Nanobody design against a cupin domain-containing protein

The target is a cupin domain-containing protein from Reichenbachiellaceae, possibly one domain of it: MEVIRSIKSELIDSNRPIAKAIHKTDCGSTMCIGFNREMKLNEHVTHKPTTLLVLYGSIIYSEKAKTLQLDQLDQYKIPISMPHTVEAREDSMILLMQG

The starting nanobody, numbered sequentially along its chain, is: QVQLQESGGGLVQAGGSLRLSCAGSGRTDSIETMAWFRQAPGKEREFVSSILFEDDSIVYRDSVKGRFTIARDNAANAVYLQMNSLKPEDTAVYYCAASEGADLYQYWGQGTQVTVSS

Co-folded model of the target and the binder:
């Protein structure tokens, strides 16, 4: 089963976002995260440079000094060690690329 | 498939110390990062500290830098949080969490209460 379709299937009965790896190597990884409307990833940090890309939908990215609405195909580079949250405004699918 | 068990919480006076432990069991060979989070009454859960197993790089929340130390024991699949110079503001339920990648946490312990009295 393809990763994105698996995420969509699991979201049907989930009360929280579903994350799965699409690709992993020794040098980096790409994770895919699916959200139903209003789901949230609570505050966390990253250890590596991370790019967030919205595949579809719309999310609100928040860090201490900044809140951004990111829509389909928008990108944002998340600062290392910066606490942040992500909340879906609608059903959404994002990629997190680290490497 | 991965179980996390916290211990070491309790009641302590301000200025005191506690050491939290988190033991992992089950299929732990894919864990890349372990972290501590905390949640005070009426507040959202917040990040405290994390360690990346690949290179032992560590991140601390600014408000705990210099007071808290995270460490791991590779042989036991365990992480520890040494909390020194505790303040009433550190009162919370502390959760251990583990990530299989991208600093996204799939596994959570049940939490251990830390209470710091003034």

Every structure and every effect on binding here is a computed estimate, not a laboratory measurement.

We begin in the binder's CDR3 with Leu104 to Tyr. The leucine rests against a hydrophobic patch on the target formed by Met31, Ile33 and Leu96. This swap is predicted to strengthen binding greatly, and the variant becomes the incumbent, the design we build on and compare against. The tyrosine keeps Ile33 and trades the other contacts for the target's Ala19 and Leu41. Its broad ring probably covers this greasy surface better than leucine can.

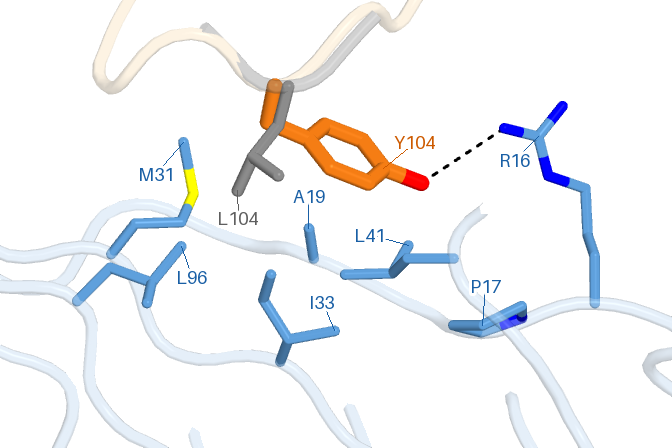
Leu104 to Tyr, with the old side chain in gray, the new one in orange, and target residues including Ala19, Met31, Ile33, Leu41 and Leu96 in blue. The close-ups each come from a single predicted structure, whose polar contacts are dashed; some don't hold up in repeat predictions, and the text doesn't count them.

Now to CDR2, for Ile58 to Lys. The isoleucine only grazes the target's His47. Predicted affinity is lower, so we keep the incumbent. Lysine is just as distant a neighbor of His47, and the contacts don't explain the loss.

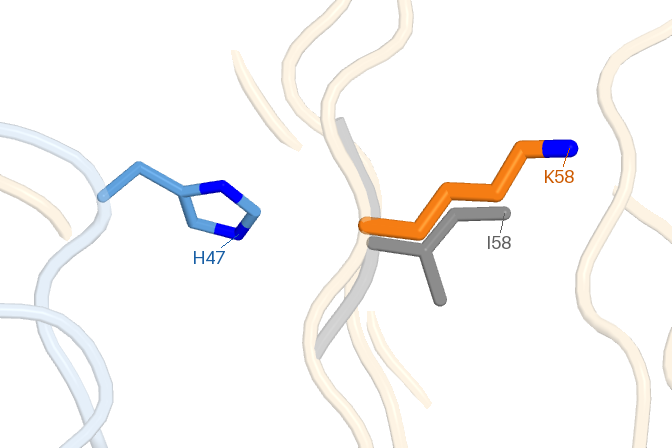
Ile58 to Lys, beside the target's His47.

One position along, we try Val59 to Leu, where the valine lies against the target's Val45 and Ser81. The calculation has no real preference, and valine stays. Leucine keeps Ser81 and exchanges Val45 for His47. Elsewhere, the binder's Tyr104 gains the target's Met31, while the binder's Ala102 loses it and the binder's Phe37 leaves the target's His44. These gains and losses seem to cancel.

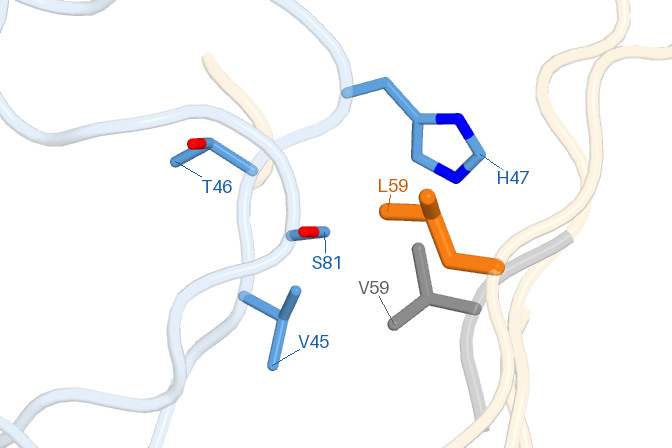
Val59 to Leu, with the target's Val45, Thr46, His47 and Ser81.

Back in CDR3, consider Asp103 to Arg. The aspartate sits against the target's Thr46 and hydrogen-bonds to Gln98 and the backbone of His47. The variant is far inferior by the score and is dropped. The model cannot place this binder reliably, so we have no new contacts to read. A long, positive side chain is presumably a poor substitute for a short one that accepts hydrogen bonds.

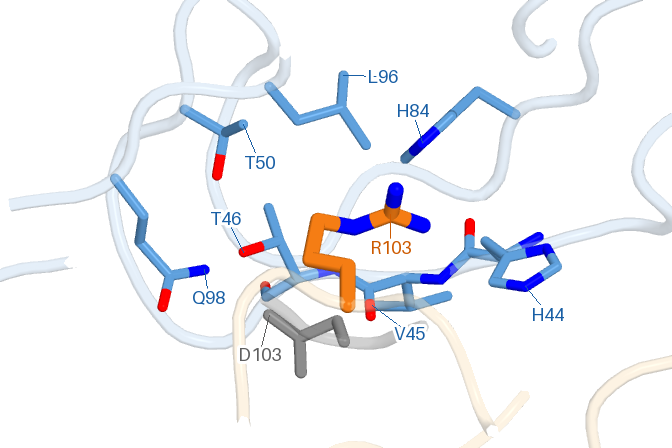
Asp103 to Arg, among the target's His44, Thr46, Leu96 and Gln98.

At the same site we try Asp103 to Tyr, again replacing the partner of the target's Thr46, His47 and Gln98. This comes out behind in the prediction, and aspartate remains. The tyrosine does find company, lying against the target's His44, Thr46, His84 and Leu96 and hydrogen-bonding to His84. But the bonds to His47 and Gln98 are gone, which suggests that they are worth more than the added surface.

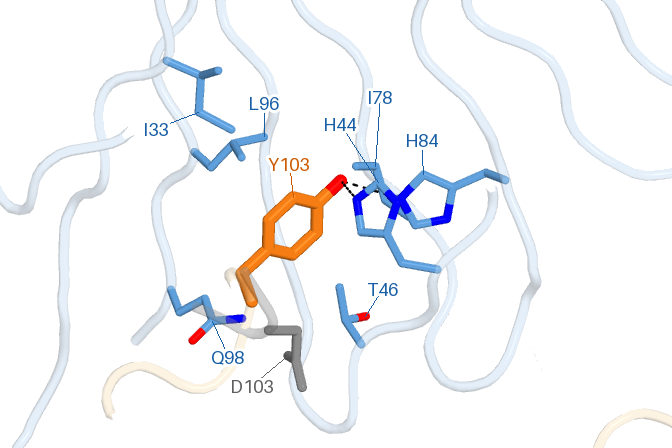
Tyrosine in place of Asp103, with the target's His44, Thr46, His84, Leu96 and Gln98.

Further along CDR3 comes Gln106 to Arg. The glutamine has only a glancing contact with the target's Met31. The swap is favored by the calculation, so the incumbent now carries both Tyr104 and Arg106. Arginine reaches the backbone of the target's Ala19 and makes a hydrogen bond there. Its long reach and good donor groups offer a plausible reason for the gain.

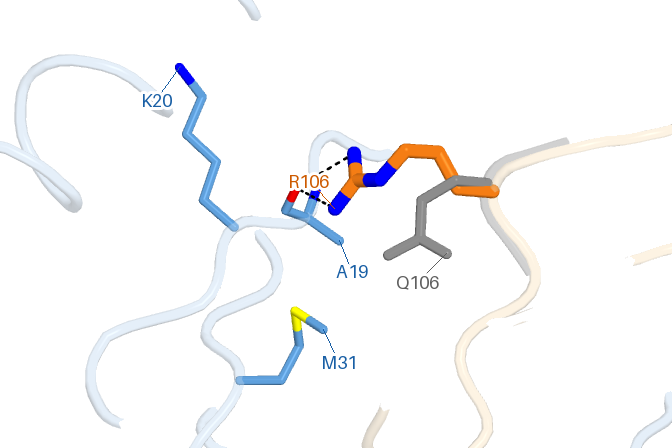
Gln106 to Arg, near the target's Ala19, Lys20 and Met31.

What about Arg106 to His, which replaces the side chain bonded to the target's Ala19? Predicted affinity is essentially unchanged, and we keep arginine. Histidine lacks that hydrogen bond and merely brushes the target's Arg16 and Met31. So the bond cannot be the whole story, and the contacts don't tell us why histidine does as well.

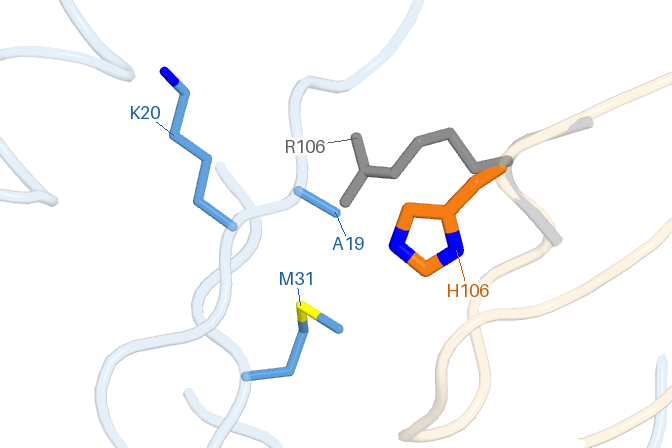
Arg106 to His, shown with the target's Ala19, Lys20 and Met31.

We return to CDR2 for Ile51 to Val, at a residue that hardly meets the target's His47. The variant is level with the incumbent by the score and is not adopted. Valine has the same faint contact, so the methyl group it lacks was apparently doing little for the interface.

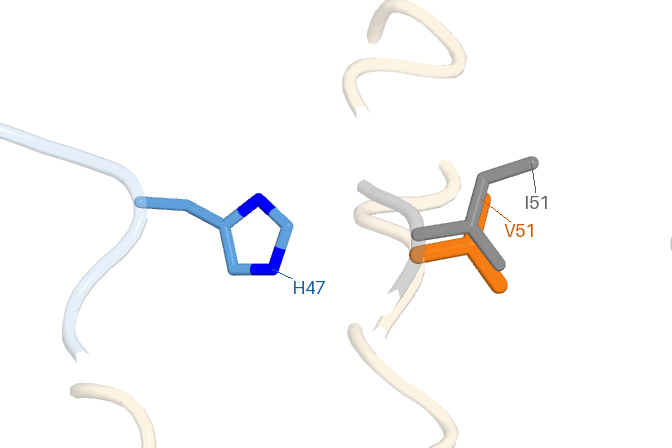
Ile51 to Val, next to the target's His47.

Also in CDR2 is Ser57 to Phe. The serine hydrogen-bonds to the target's His47. The prediction is a draw, and serine stays. Phenylalanine gives up that bond and lays its ring against the target's His47 and Ile80. The binder's Asp103 gains a hydrogen bond to His47, while its Ser50 loses close packing with His47 and its Tyr104 loses the target's Ile33. It looks like an even trade.

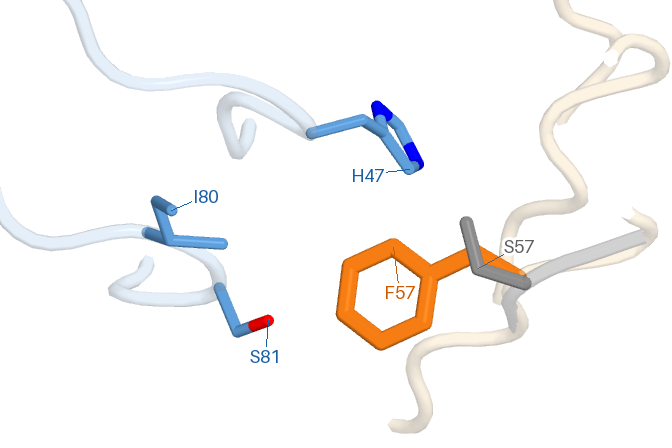
Ser57 to Phe, with the target's His47, Ile80 and Ser81.

Next is Ile51 to Leu, again changing a side chain on the fringe of the target's His47. Predicted binding holds steady, so the incumbent stands. Leucine is no more engaged than isoleucine, and the branching of this side chain seems not to matter to the target.

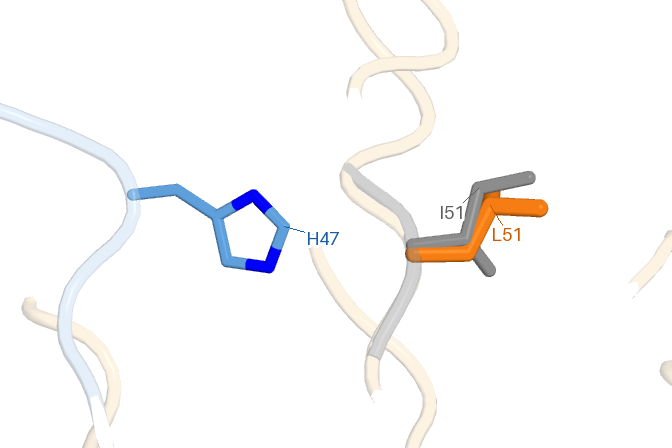
Leucine in place of Ile51, with the target's His47.

Now take Tyr104 to Leu, which restores the original CDR3 residue with Arg106 present. In the incumbent, the tyrosine contacts the target's Ala19 and Ile33. The reversal is predicted to weaken binding sharply, and tyrosine is retained. Leucine returns to the target's Met31, Ile33 and Leu96. The binder's Val59 picks up the target's His47, but Arg106 loses its bond to Ala19. The ring may therefore both cover the patch and help hold the loop where arginine can reach.

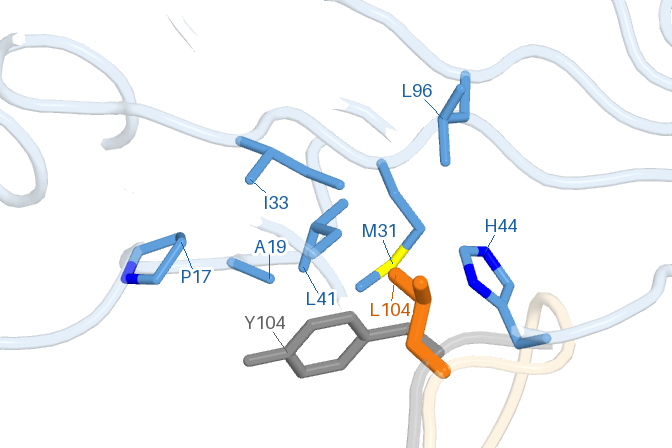
Tyr104 to Leu, amid the target's Ala19, Met31, Ile33, Leu41 and Leu96.

In CDR2 we try Ser50 to Asp. The serine nestles against the target's His47 and hydrogen-bonds to it. The variant is strongly disfavored by the calculation, so serine stays. Aspartate makes the same kinds of contact with His47, although the binder's Tyr104 loses the target's Ile33. The contacts hardly account for so large a drop. One possibility is the cost of stripping water from a charged group in a sheltered spot.

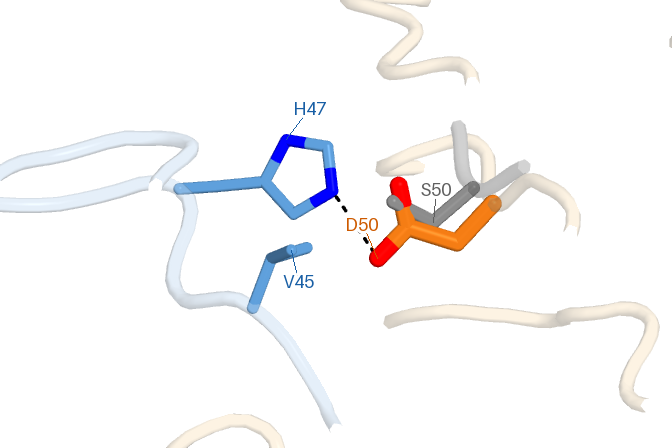
Ser50 to Asp, beside the target's Val45 and His47.

Then comes Ile51 to Arg, putting a charge where isoleucine only skims the target's His47. The calculation sees little difference, and the swap is not carried forward. Arginine stays just as peripheral, suggesting that this side chain is not directed into the interface.

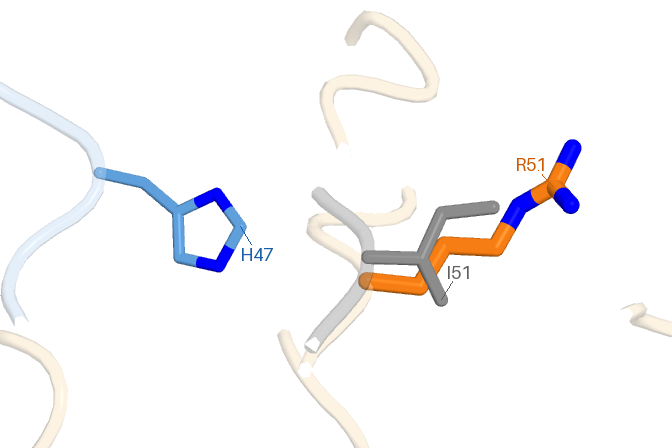
Ile51 to Arg, near the target's His47.

In CDR3 we try Tyr104 to Arg, replacing the ring that lies on the target's Ala19 and Ile33. Predicted affinity is much lower, and we keep tyrosine. No trustworthy arrangement of the complex emerges, so the reason has to be inferred. Arginine is large, but its charged tip is probably ill suited to a hydrophobic patch.

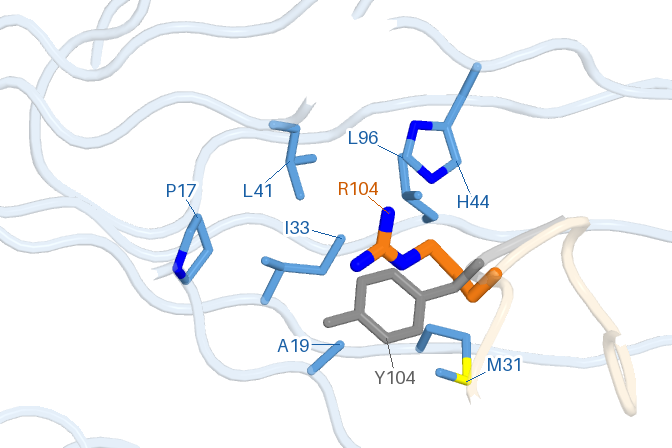
Tyr104 to Arg, with the target's Ala19, Met31, Ile33, Leu41 and Leu96.

Earlier in that loop is Gly101 to Phe. Glycine has no side chain and makes only slight contact with the target's Lys24 and Met31. The variant comes out even in the prediction, and glycine stays. The ring settles against the target's Ala21, Lys24 and Met31, and the binder's Tyr104 gains Met31 too. However, the binder's Glu100 loses its backbone hydrogen bond to Lys24. There seems to be room here, but filling it brings no net benefit.

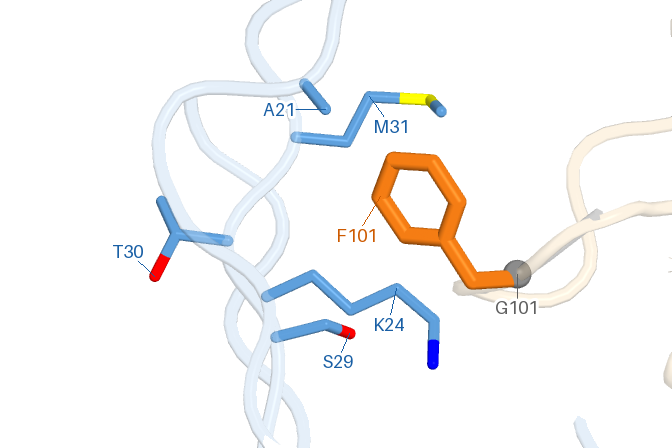
Gly101 to Phe, among the target's Ala21, Lys24, Ser29 and Met31.

We go to CDR2 for Ile51 to Asn, once more at the margin of the target's His47. By the score it is neither superior nor inferior, and the incumbent is unchanged. Asparagine also has next to no contact. With hydrophobic, charged and polar replacements all alike, the target appears indifferent to this position.

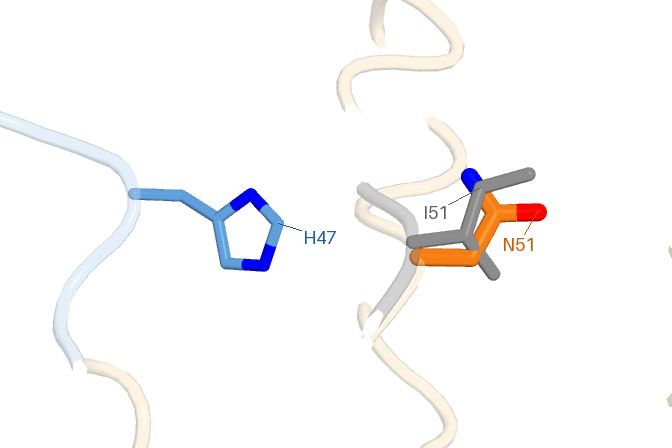
Ile51 to Asn, alongside the target's His47.

Now consider Gly101 to Asp, at the CDR3 glycine lying loosely by the target's Lys24 and Met31. This variant comes out ahead in the prediction, and Asp101 joins Tyr104 and Arg106 in the incumbent. The aspartate presses against both target residues, forms a salt bridge with Lys24 and hydrogen-bonds to the target's Ser29. The binder's Tyr104 also gains Met31. Since phenylalanine added similar packing to no effect, the charge pairing and hydrogen bond are the likely source of the gain.

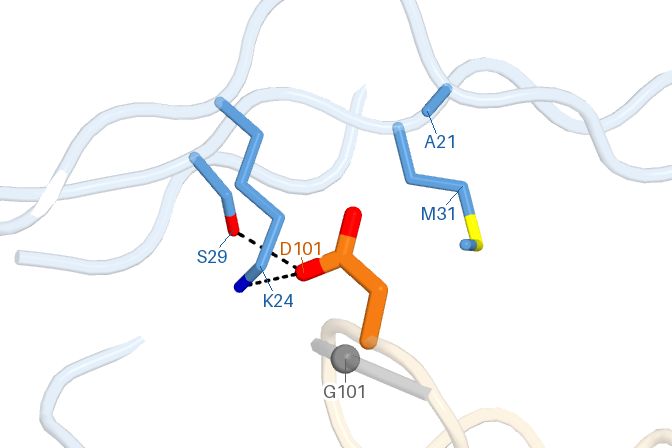
Gly101 to Asp, with the target's Ala21, Lys24, Ser29 and Met31.

From this incumbent we try Arg106 to Val, replacing the residue that hydrogen-bonds to the backbone of the target's Ala19. The swap is predicted to weaken binding a great deal, and arginine stays. Valine makes no lasting contact with the target. The binder's Asp62 gains a salt bridge to the target's Lys64, and its Asp103 moves against the target's His47, but these evidently don't compensate. Because histidine managed without the Ala19 bond, valine's short, branched, nonpolar side chain may be the larger problem.

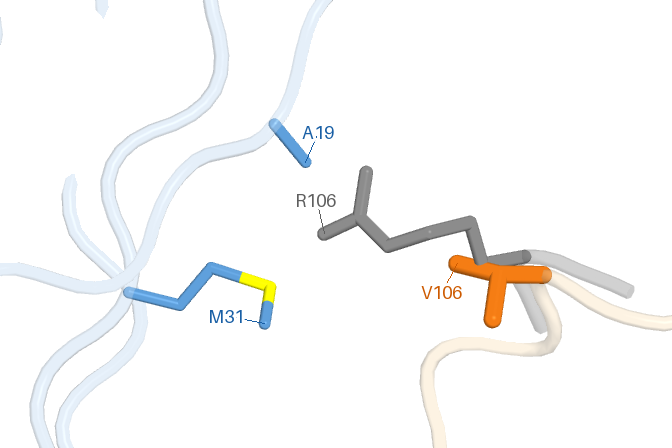
Arg106 to Val, near the target's Ala19 and Met31.

The best design overall thus carries Gly101 to Asp, Leu104 to Tyr and Gln106 to Arg, all in CDR3. Its interface is modelled with confidence, and its predicted affinity is far higher than at the start.

Its sequence is: QVQLQESGGGLVQAGGSLRLSCAGSGRTDSIETMAWFRQAPGKEREFVSSILFEDDSIVYRDSVKGRFTIARDNAANAVYLQMNSLKPEDTAVYYCAASEDADYYRYWGQGTQVTVSS

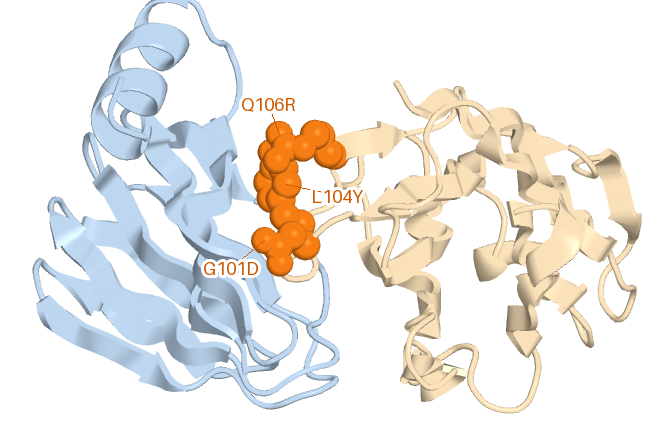
The whole final complex, with the target in pale blue, the binder in pale orange and the side chains that differ from the start as orange spheres.

So what does this target want? In the binder's CDR3, the predictions favor tyrosine at 104, well above leucine or arginine, over the target's Ala19, Met31, Ile33 and Leu41. They favor aspartate at 103 for its bonds to the target's His47 backbone and Gln98, and aspartate at 101 to meet the target's Lys24 and Ser29. At 106 they prefer arginine, with histidine comparable in the one comparison made.

Around the target's His47, they favor the binder's small, neutral Ser50, while positions 51, 57 and 59 tolerate the swaps tried. The modelled interface also includes the binder's Phe37, Phe47 and Leu52, and salt bridges from its Glu32, Glu44, Glu54 and Arg61 to the target's Lys24, Lys40, Lys48 and Glu43 respectively, though none of these was varied.

The predictions argue against aspartate at binder position 50, lysine at 58, arginine or tyrosine at 103, leucine or arginine at 104, and valine at 106. Above all, they favor side chains that match the local chemistry, with a ring on the hydrophobic patch and short acids where the target offers hydrogen-bond donors.